# Minibinder variants against a Corynebacterium cupin

Target, a cupin from Corynebacterium: MDNLDTKARDLLAKAINSAHGRAAKIIINEGHLRQTAIALAKGTETSEHNAPKCESVLVLMGEIAIGDAIVGEGEFFVPDADRRTVTANEHSVYLLTTVV

Starting binder: QAELERRRAENDIQLLAMVFEIDFYRYAYNAAAAETGKQDPAALRSLSRSTVRRIKRAASREILPYALPRNRERLRREMFRIYRDFLREYIGN

Backbone model:
Amino acid sequence: MDNLDTKARDLLAKAINSAHGRAAKIIINEGHLRQTAIALAKGTETSEHNAPKCESVLVLMGEIAIGDAIVGEGEFFVPDADRRTVTANEHSVYLLTTVV
Amino acid sequence: QAELERRRAENDIQLLAMVFEIDFYRYAYNAAAAETGKQDPAALRSLSRSTVRRIKRAASREILPYALPRNRERLRREMFRIYRDFLREYIGN
């Protein structure tokens, strides 16, 4: 049994300690289910070019903006259809769930 | 269900390319900081082509096994595009 809180804190540390401000880790890769943790230092955003469509976004730490939506710790967002960049309003970690 | 499979393949490739890009840039910034003591994007220009290639290989090795077999060739092309764009922006080819 892995501790998601510990993994999130470790990933955020990698993002904060890098000038790039981003870190990612695939947590679950089972059959058609993939869950990927993304950490963003405050003020950083994901790449527009490779913004994937996902089934859901769950914020583990911090607060992010996805389009017009503001999603905070413990909240989740179900994207409608568009691929969107994510901007970190605070040091943040979120979990993307995708079907592959 | 060919349409659904195509969309899922595209999503798989785009997600993994994003993870590769994040790791690639993080490794590049870490290497540049080690060489120059600086954290800004200009420091990336200090990297040698051989160092950038080593970083690309490391990030590729980490990410490529996650791809479904049928998506690996397309993912390699996306990863190469990201690497090539980095070379043009910071290294000059």
């Amino acid at each position: 049994m892995d501790n998601l809180d510990t993994k999130a804190r470790d990933l955020l540390a990698k993002a904060i300690n890098s000038a790039h401000g981003r870190a990612a880790k695939i947590i679950i890769n089972e059959g058609h289910l993939r869950q990927t943790a993304i950490a963003l230092a405050k003020g950083t955003e994901t790449s527009e070019h490779n913004a994937p469509k996902c089934e859901s976004v769950l914020v583990l730490m911090g607060e992010i903006a996805i389009g017009d939506a503001i999603v905070g710790e413990g909240e989740f967002f179900v994207p409608d259809a568009d691929r969107r960049t994510v901007t970190a309003n605070e040091h943040s970690v979120y979990l993307l769930t995708t079907v592959v | 269900q060919a349409e659904l499979e195509r969309r899922r393949a595209e999503n798989d490739i785009q997600l993994l390319a994003m993870v590769f890009e994040i790791d690639f840039y993080r490794y590049a910034y870490n290497a540049a900081a080690a060489e120059t003591g600086k954290q800004d994007p200009a420091a990336l220009r200090s990297l040698s082509r051989s160092t950038v290639r080593r970083i690309k290989r490391a990030a590729s090795r980490e990410i490529l096994p996650y791809a479904l077999p049928r998506n690996r060739e397309r993912l390699r092309r996306e990863m190469f595009r990201i690497y090539r764009d980095f070379l043009r922006e910071y290294i000059g080819n």

All structures and binding outcomes described here were computed by a model rather than measured.

1. Adding V19S to the binder was predicted to make binding far weaker. V19, on helix 1, had rested against target A24, and with serine there the binder could not be placed reliably. This suggested that the spot needed a nonpolar side chain. The starting design remained the baseline.

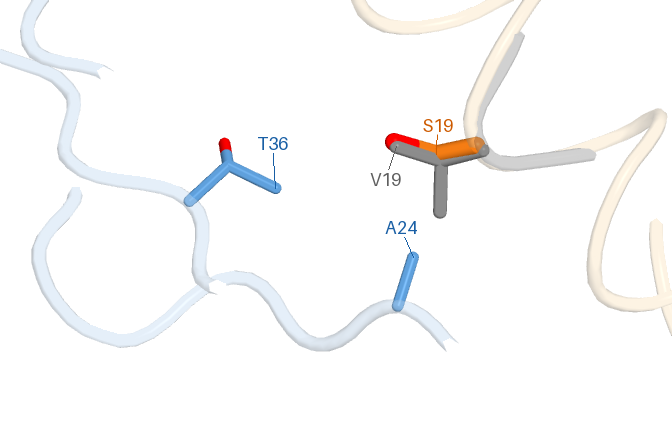
V19S beside target A24 and T36, with the old side chain in gray, the new one in orange and target residues in blue. Throughout, dashed lines are the polar contacts of just the one model drawn; only those that persist from model to model count as bonds in the text.

2. The binder was given L16R+Y29P, and predicted binding declined. R16 hydrogen-bonded to target N29 but brought a positive charge near target R34, which leucine had simply touched. P29 lost the tyrosine's contact with target H20, and binder Y66 lost its contacts too. Charge repulsion or proline's strain on helix 1 may have been responsible, and neither change was kept.

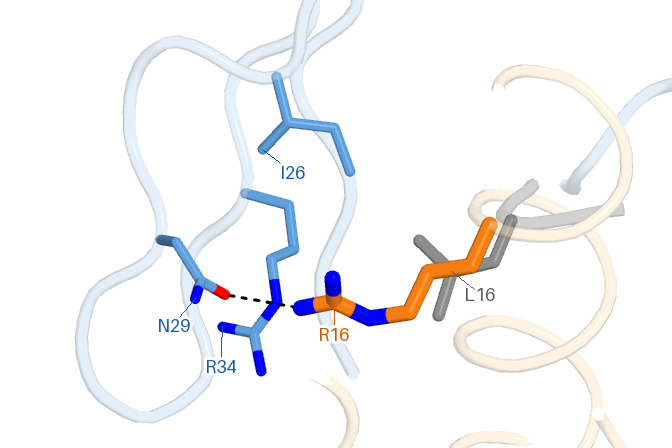
L16R with target I26, N29 and R34.

3. For D12E+D23H, computed binding increased. The longer E12 preserved the salt bridge to target R34, while H23, also on helix 1, settled against target A24, which aspartate had only grazed. Better reach or added packing could have helped, but the changes were not tested separately. This variant became the baseline.

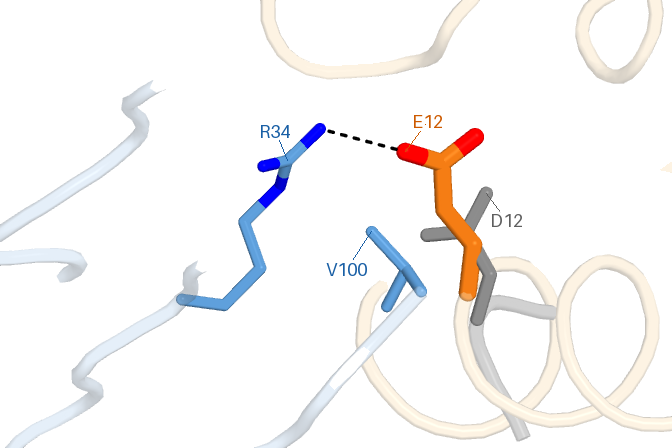
D12E with target R34 and V100.

4. The L15F+E21D variant was modelled as far less able to bind the target. On helix 1, F15 retained leucine's contacts with target R34, T36 and P52 and added L96 and T98. Binder D21 traded a hydrogen bond to target N50 for a salt bridge to target R22. These contacts did not explain the drop, although the ring may have crowded its site. The pair was discarded.

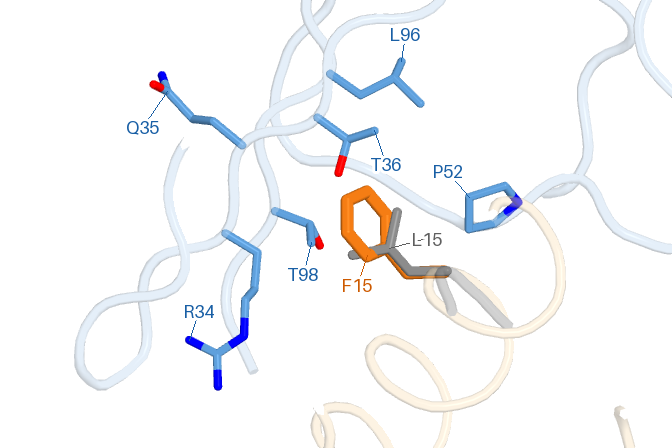
L15F among target R34, Q35, T36, P52, L96 and T98.

5. Predicted affinity for N11A+R26D was improved. On helix 1, R26 had lain against the similarly charged target K14, whereas D26 formed a salt bridge with it and a hydrogen bond to target H20. A11 gave up hydrogen bonds to the target backbone at K53 and V99, but binder Q14 picked up the K53 backbone. The charge reversal was a plausible, unisolated cause. Both changes entered the baseline.

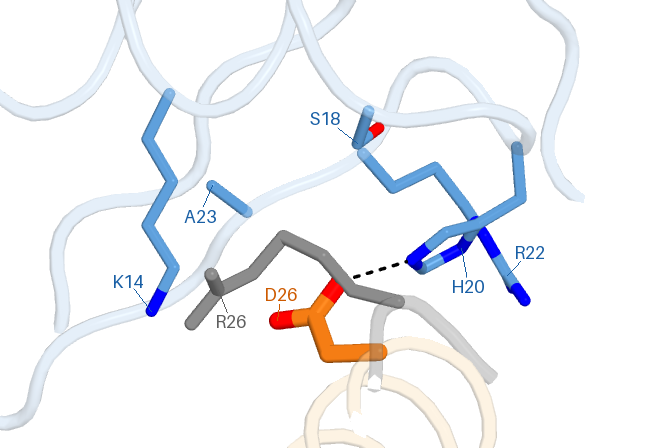
R26D with target K14, S18, H20, R22 and A23.

6. E12L left the binder's modelled hold on the target much looser than the baseline's. Leucine still touched target V100 but could not pair with target R34, and farther along the helix, binder D26 lost its bonds to target K14 and H20. The acid at position 12 appeared to help seat the helix, and it was retained.

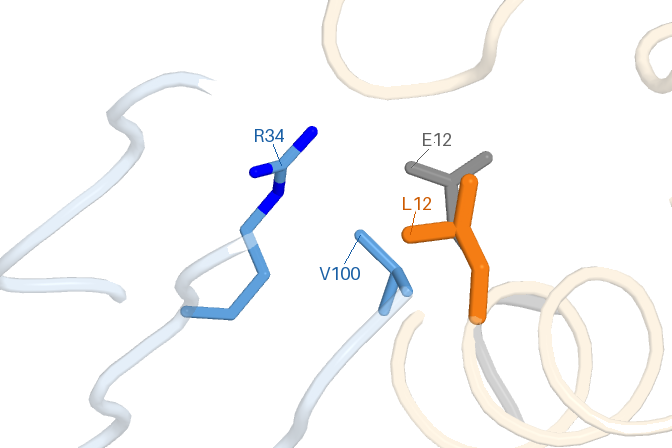
E12L beside target R34 and V100.

7. Introducing R81Y was expected to make little difference to binding. Neither the baseline's arginine nor the tyrosine made lasting contact with the target from this helix 4 position, which probably accounted for the indifference. The baseline stood.

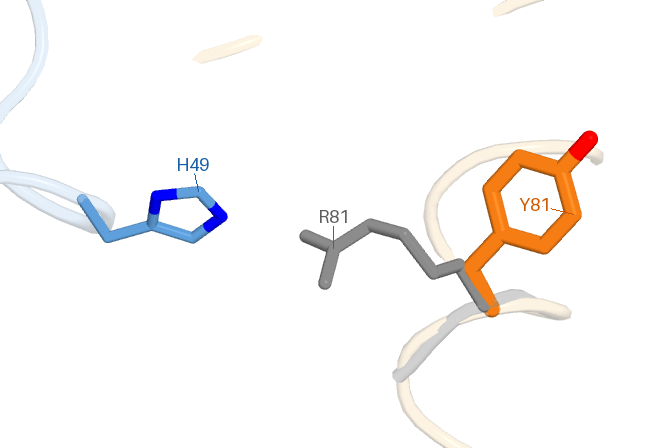
R81Y with target H49.

8. The same position was changed with R81W, and predicted binding stayed about level. Tryptophan also failed to engage the target consistently, so a larger ring seemed to offer nothing here. R81 was kept.

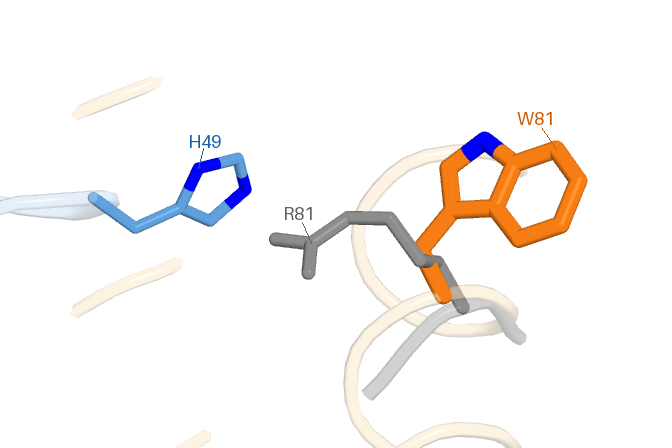
R81W with target H49.

9. With R8L+Q39Y, computed binding decreased sharply. L8, on helix 1, lay against target V99 and V100 as arginine had, and the binder's loop residue Y39 made fuller contact with target A19. Binder D26, however, lost its bonds to target K14 and H20. That loss may have mattered, but it could not be traced to either change, and both were dropped.

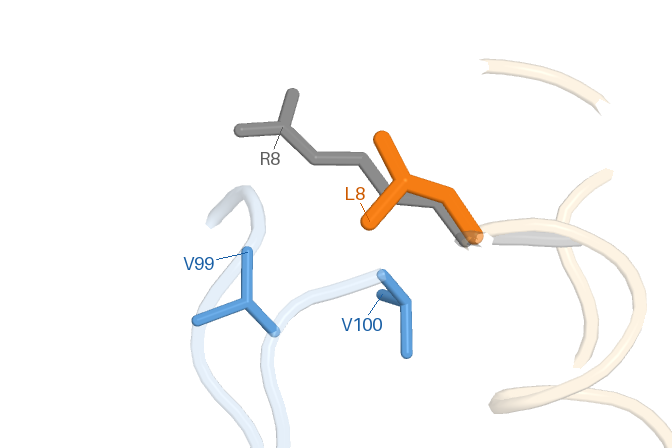
R8L beside target V99 and V100.

10. The E12Y+M18L variant was predicted to be less able to bind. Y12 replaced the salt bridge to target R34 with a hydrogen bond and packing. In the middle of helix 1, M18 had reached target I38, N50 and P52, whereas the branched leucine met only T46. Binder Q14 also let go of target P52 and K53. Either change could have been costly, and neither was adopted.

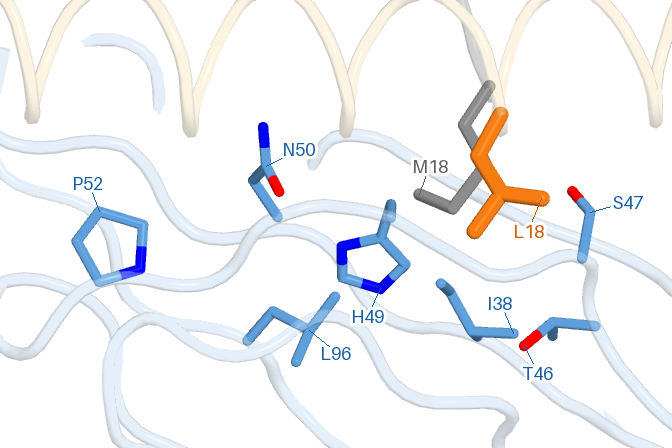
M18L with nearby target residues, including I38, T46, N50 and P52.

11. Modelled affinity for L68F was essentially unaltered. From a binder loop, phenylalanine leaned on target H32 and V100, where leucine had scarcely reached the target. Binder I22 and D26 meanwhile lost their contacts with target H20, perhaps offsetting the gain. The baseline kept L68.

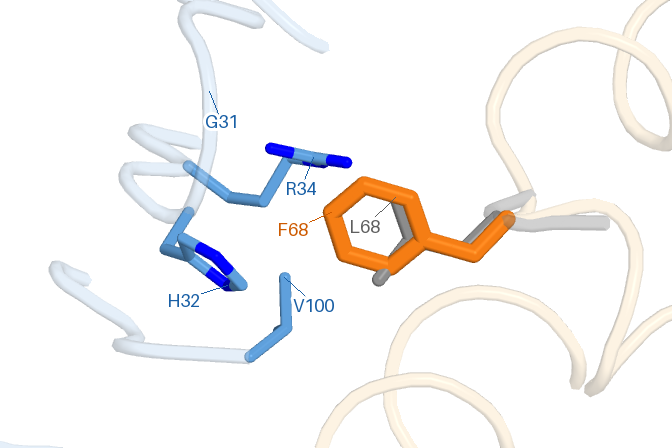
L68F with target G31, H32, R34 and V100.

12. E21Q+D26L made the predicted grip on the target far looser, and no dependable bound arrangement emerged. In the baseline, E21 had hydrogen-bonded to target N50, and D26 had engaged target K14 and H20. Removing both acids probably spoiled the match to a surface bearing K14 and R22. The variant was set aside.

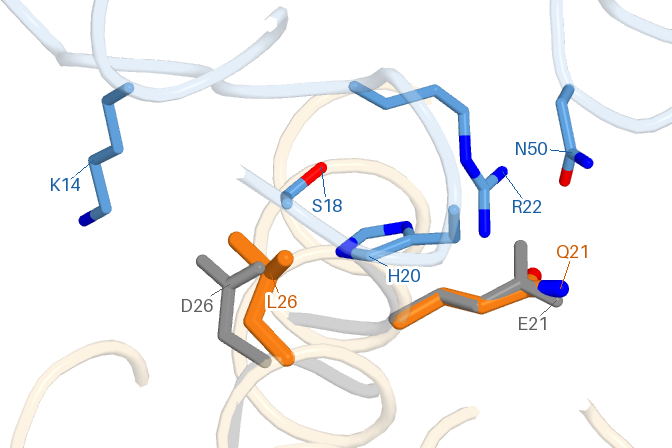
E21Q+D26L laid onto the baseline's pose, with target K14, S18, H20, R22 and N50.

13. Adding I22Y+Y66Q was expected to leave binding much the same. On helix 1, Y22 covered the same target residues as isoleucine: H20, R22, A23 and A24. On helix 3, Q66 still touched target I26 and made a backbone hydrogen bond with target N29. Both sites seemed tolerant, although opposing effects could have cancelled. The baseline was unchanged.

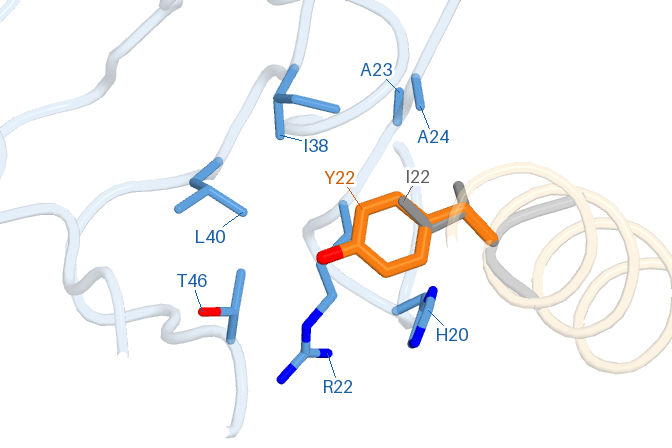
I22Y with surrounding target residues, including H20, R22, A23 and A24.

14. The binder received E12F+Y66R, and predicted binding declined steeply. No trustworthy complex was obtained, so only the old contacts offered clues. F12 removed the acid paired with target R34, while R66 put a positive charge where tyrosine had lain on target I26 and N29. The result fitted the earlier losses of E12 without isolating a cause. Neither change was carried forward.

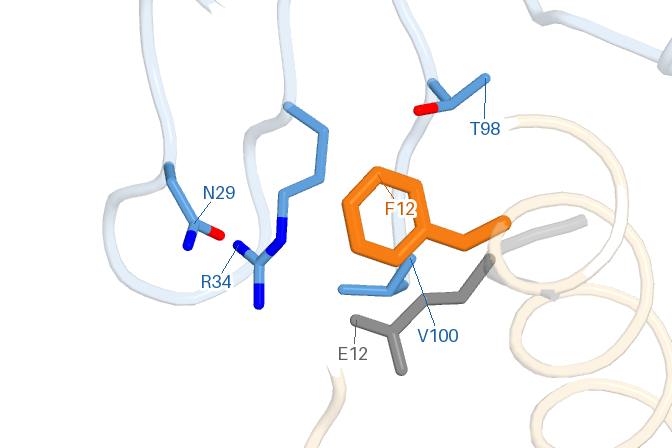
E12F with target N29, R34, T98 and V100.

15. For E21D alone, computed binding increased. The shorter acid exchanged a hydrogen bond to target N50 for a salt bridge to target R22, probably a more useful partner for its charge. This variant became the baseline. It also pointed to L15F as the likely liability in variant 4, although that had been built on an earlier baseline.

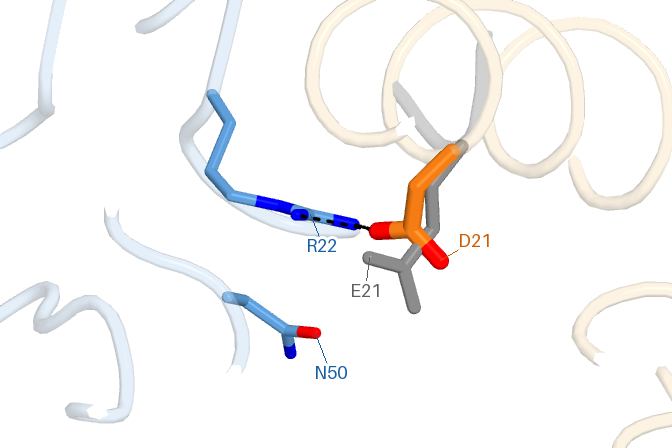
E21D with target R22 and N50.

16. The R8K+A11I variant was modelled as much less able to bind. K8 kept arginine's contact with target V100 but lost V99, and I11 pressed on target T98, which alanine had only brushed. Binder I22 also parted from target H20. Shorter reach at position 8 or extra bulk at 11 may have shifted helix 1. Both changes were rejected.

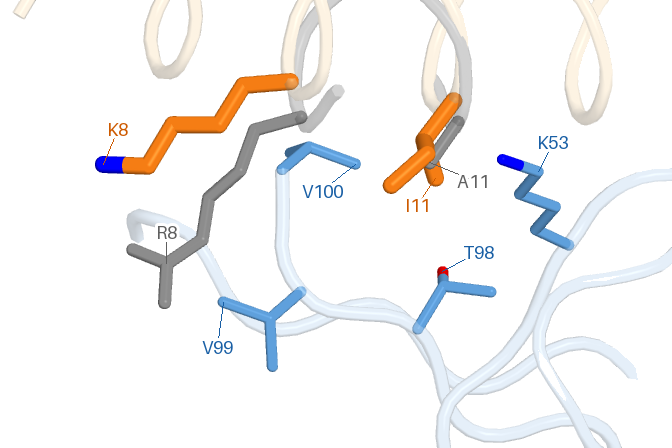
R8K+A11I with target K53, T98, V99 and V100.

The best design was variant 15, which carried N11A+D12E+E21D+D23H+R26D. It was predicted to bind far better than the starting design, through a confidently modelled interface.

Final binder: QAELERRRAEAEIQLLAMVFDIHFYDYAYNAAAAETGKQDPAALRSLSRSTVRRIKRAASREILPYALPRNRERLRREMFRIYRDFLREYIGN

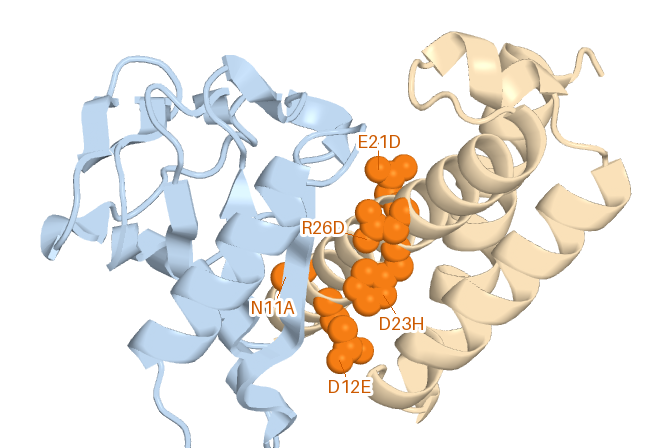
The final complex, with the target in pale blue, the binder in pale orange and side chains that differ from the start as orange spheres.

The predictions favored a binder whose helix 1 presented acids to the target's basic residues: E12 to target R34, D21 to target R22, and D26 to target K14. Between these, they favored nonpolar packing, with L15 on target T36 and P52, M18 on target I38 and P52, and V19 and I22 around target A24. Binder R8 covered target V99 and V100, and Q14 hydrogen-bonded to the target backbone at K53. At the other end, binder Y25 and Y29 rested on target H20, while Y66 on helix 3 met target I26 and N29.

The predictions argued most clearly against serine at binder position 19 and against losing the acid at 12. Paired changes gave less certain warnings against added bulk at 11 or 15, arginine at 16, proline in helix 1, replacing R8 or M18, and neutralizing 21 and 26 together. Aromatic side chains at 68 and 81 brought no predicted benefit.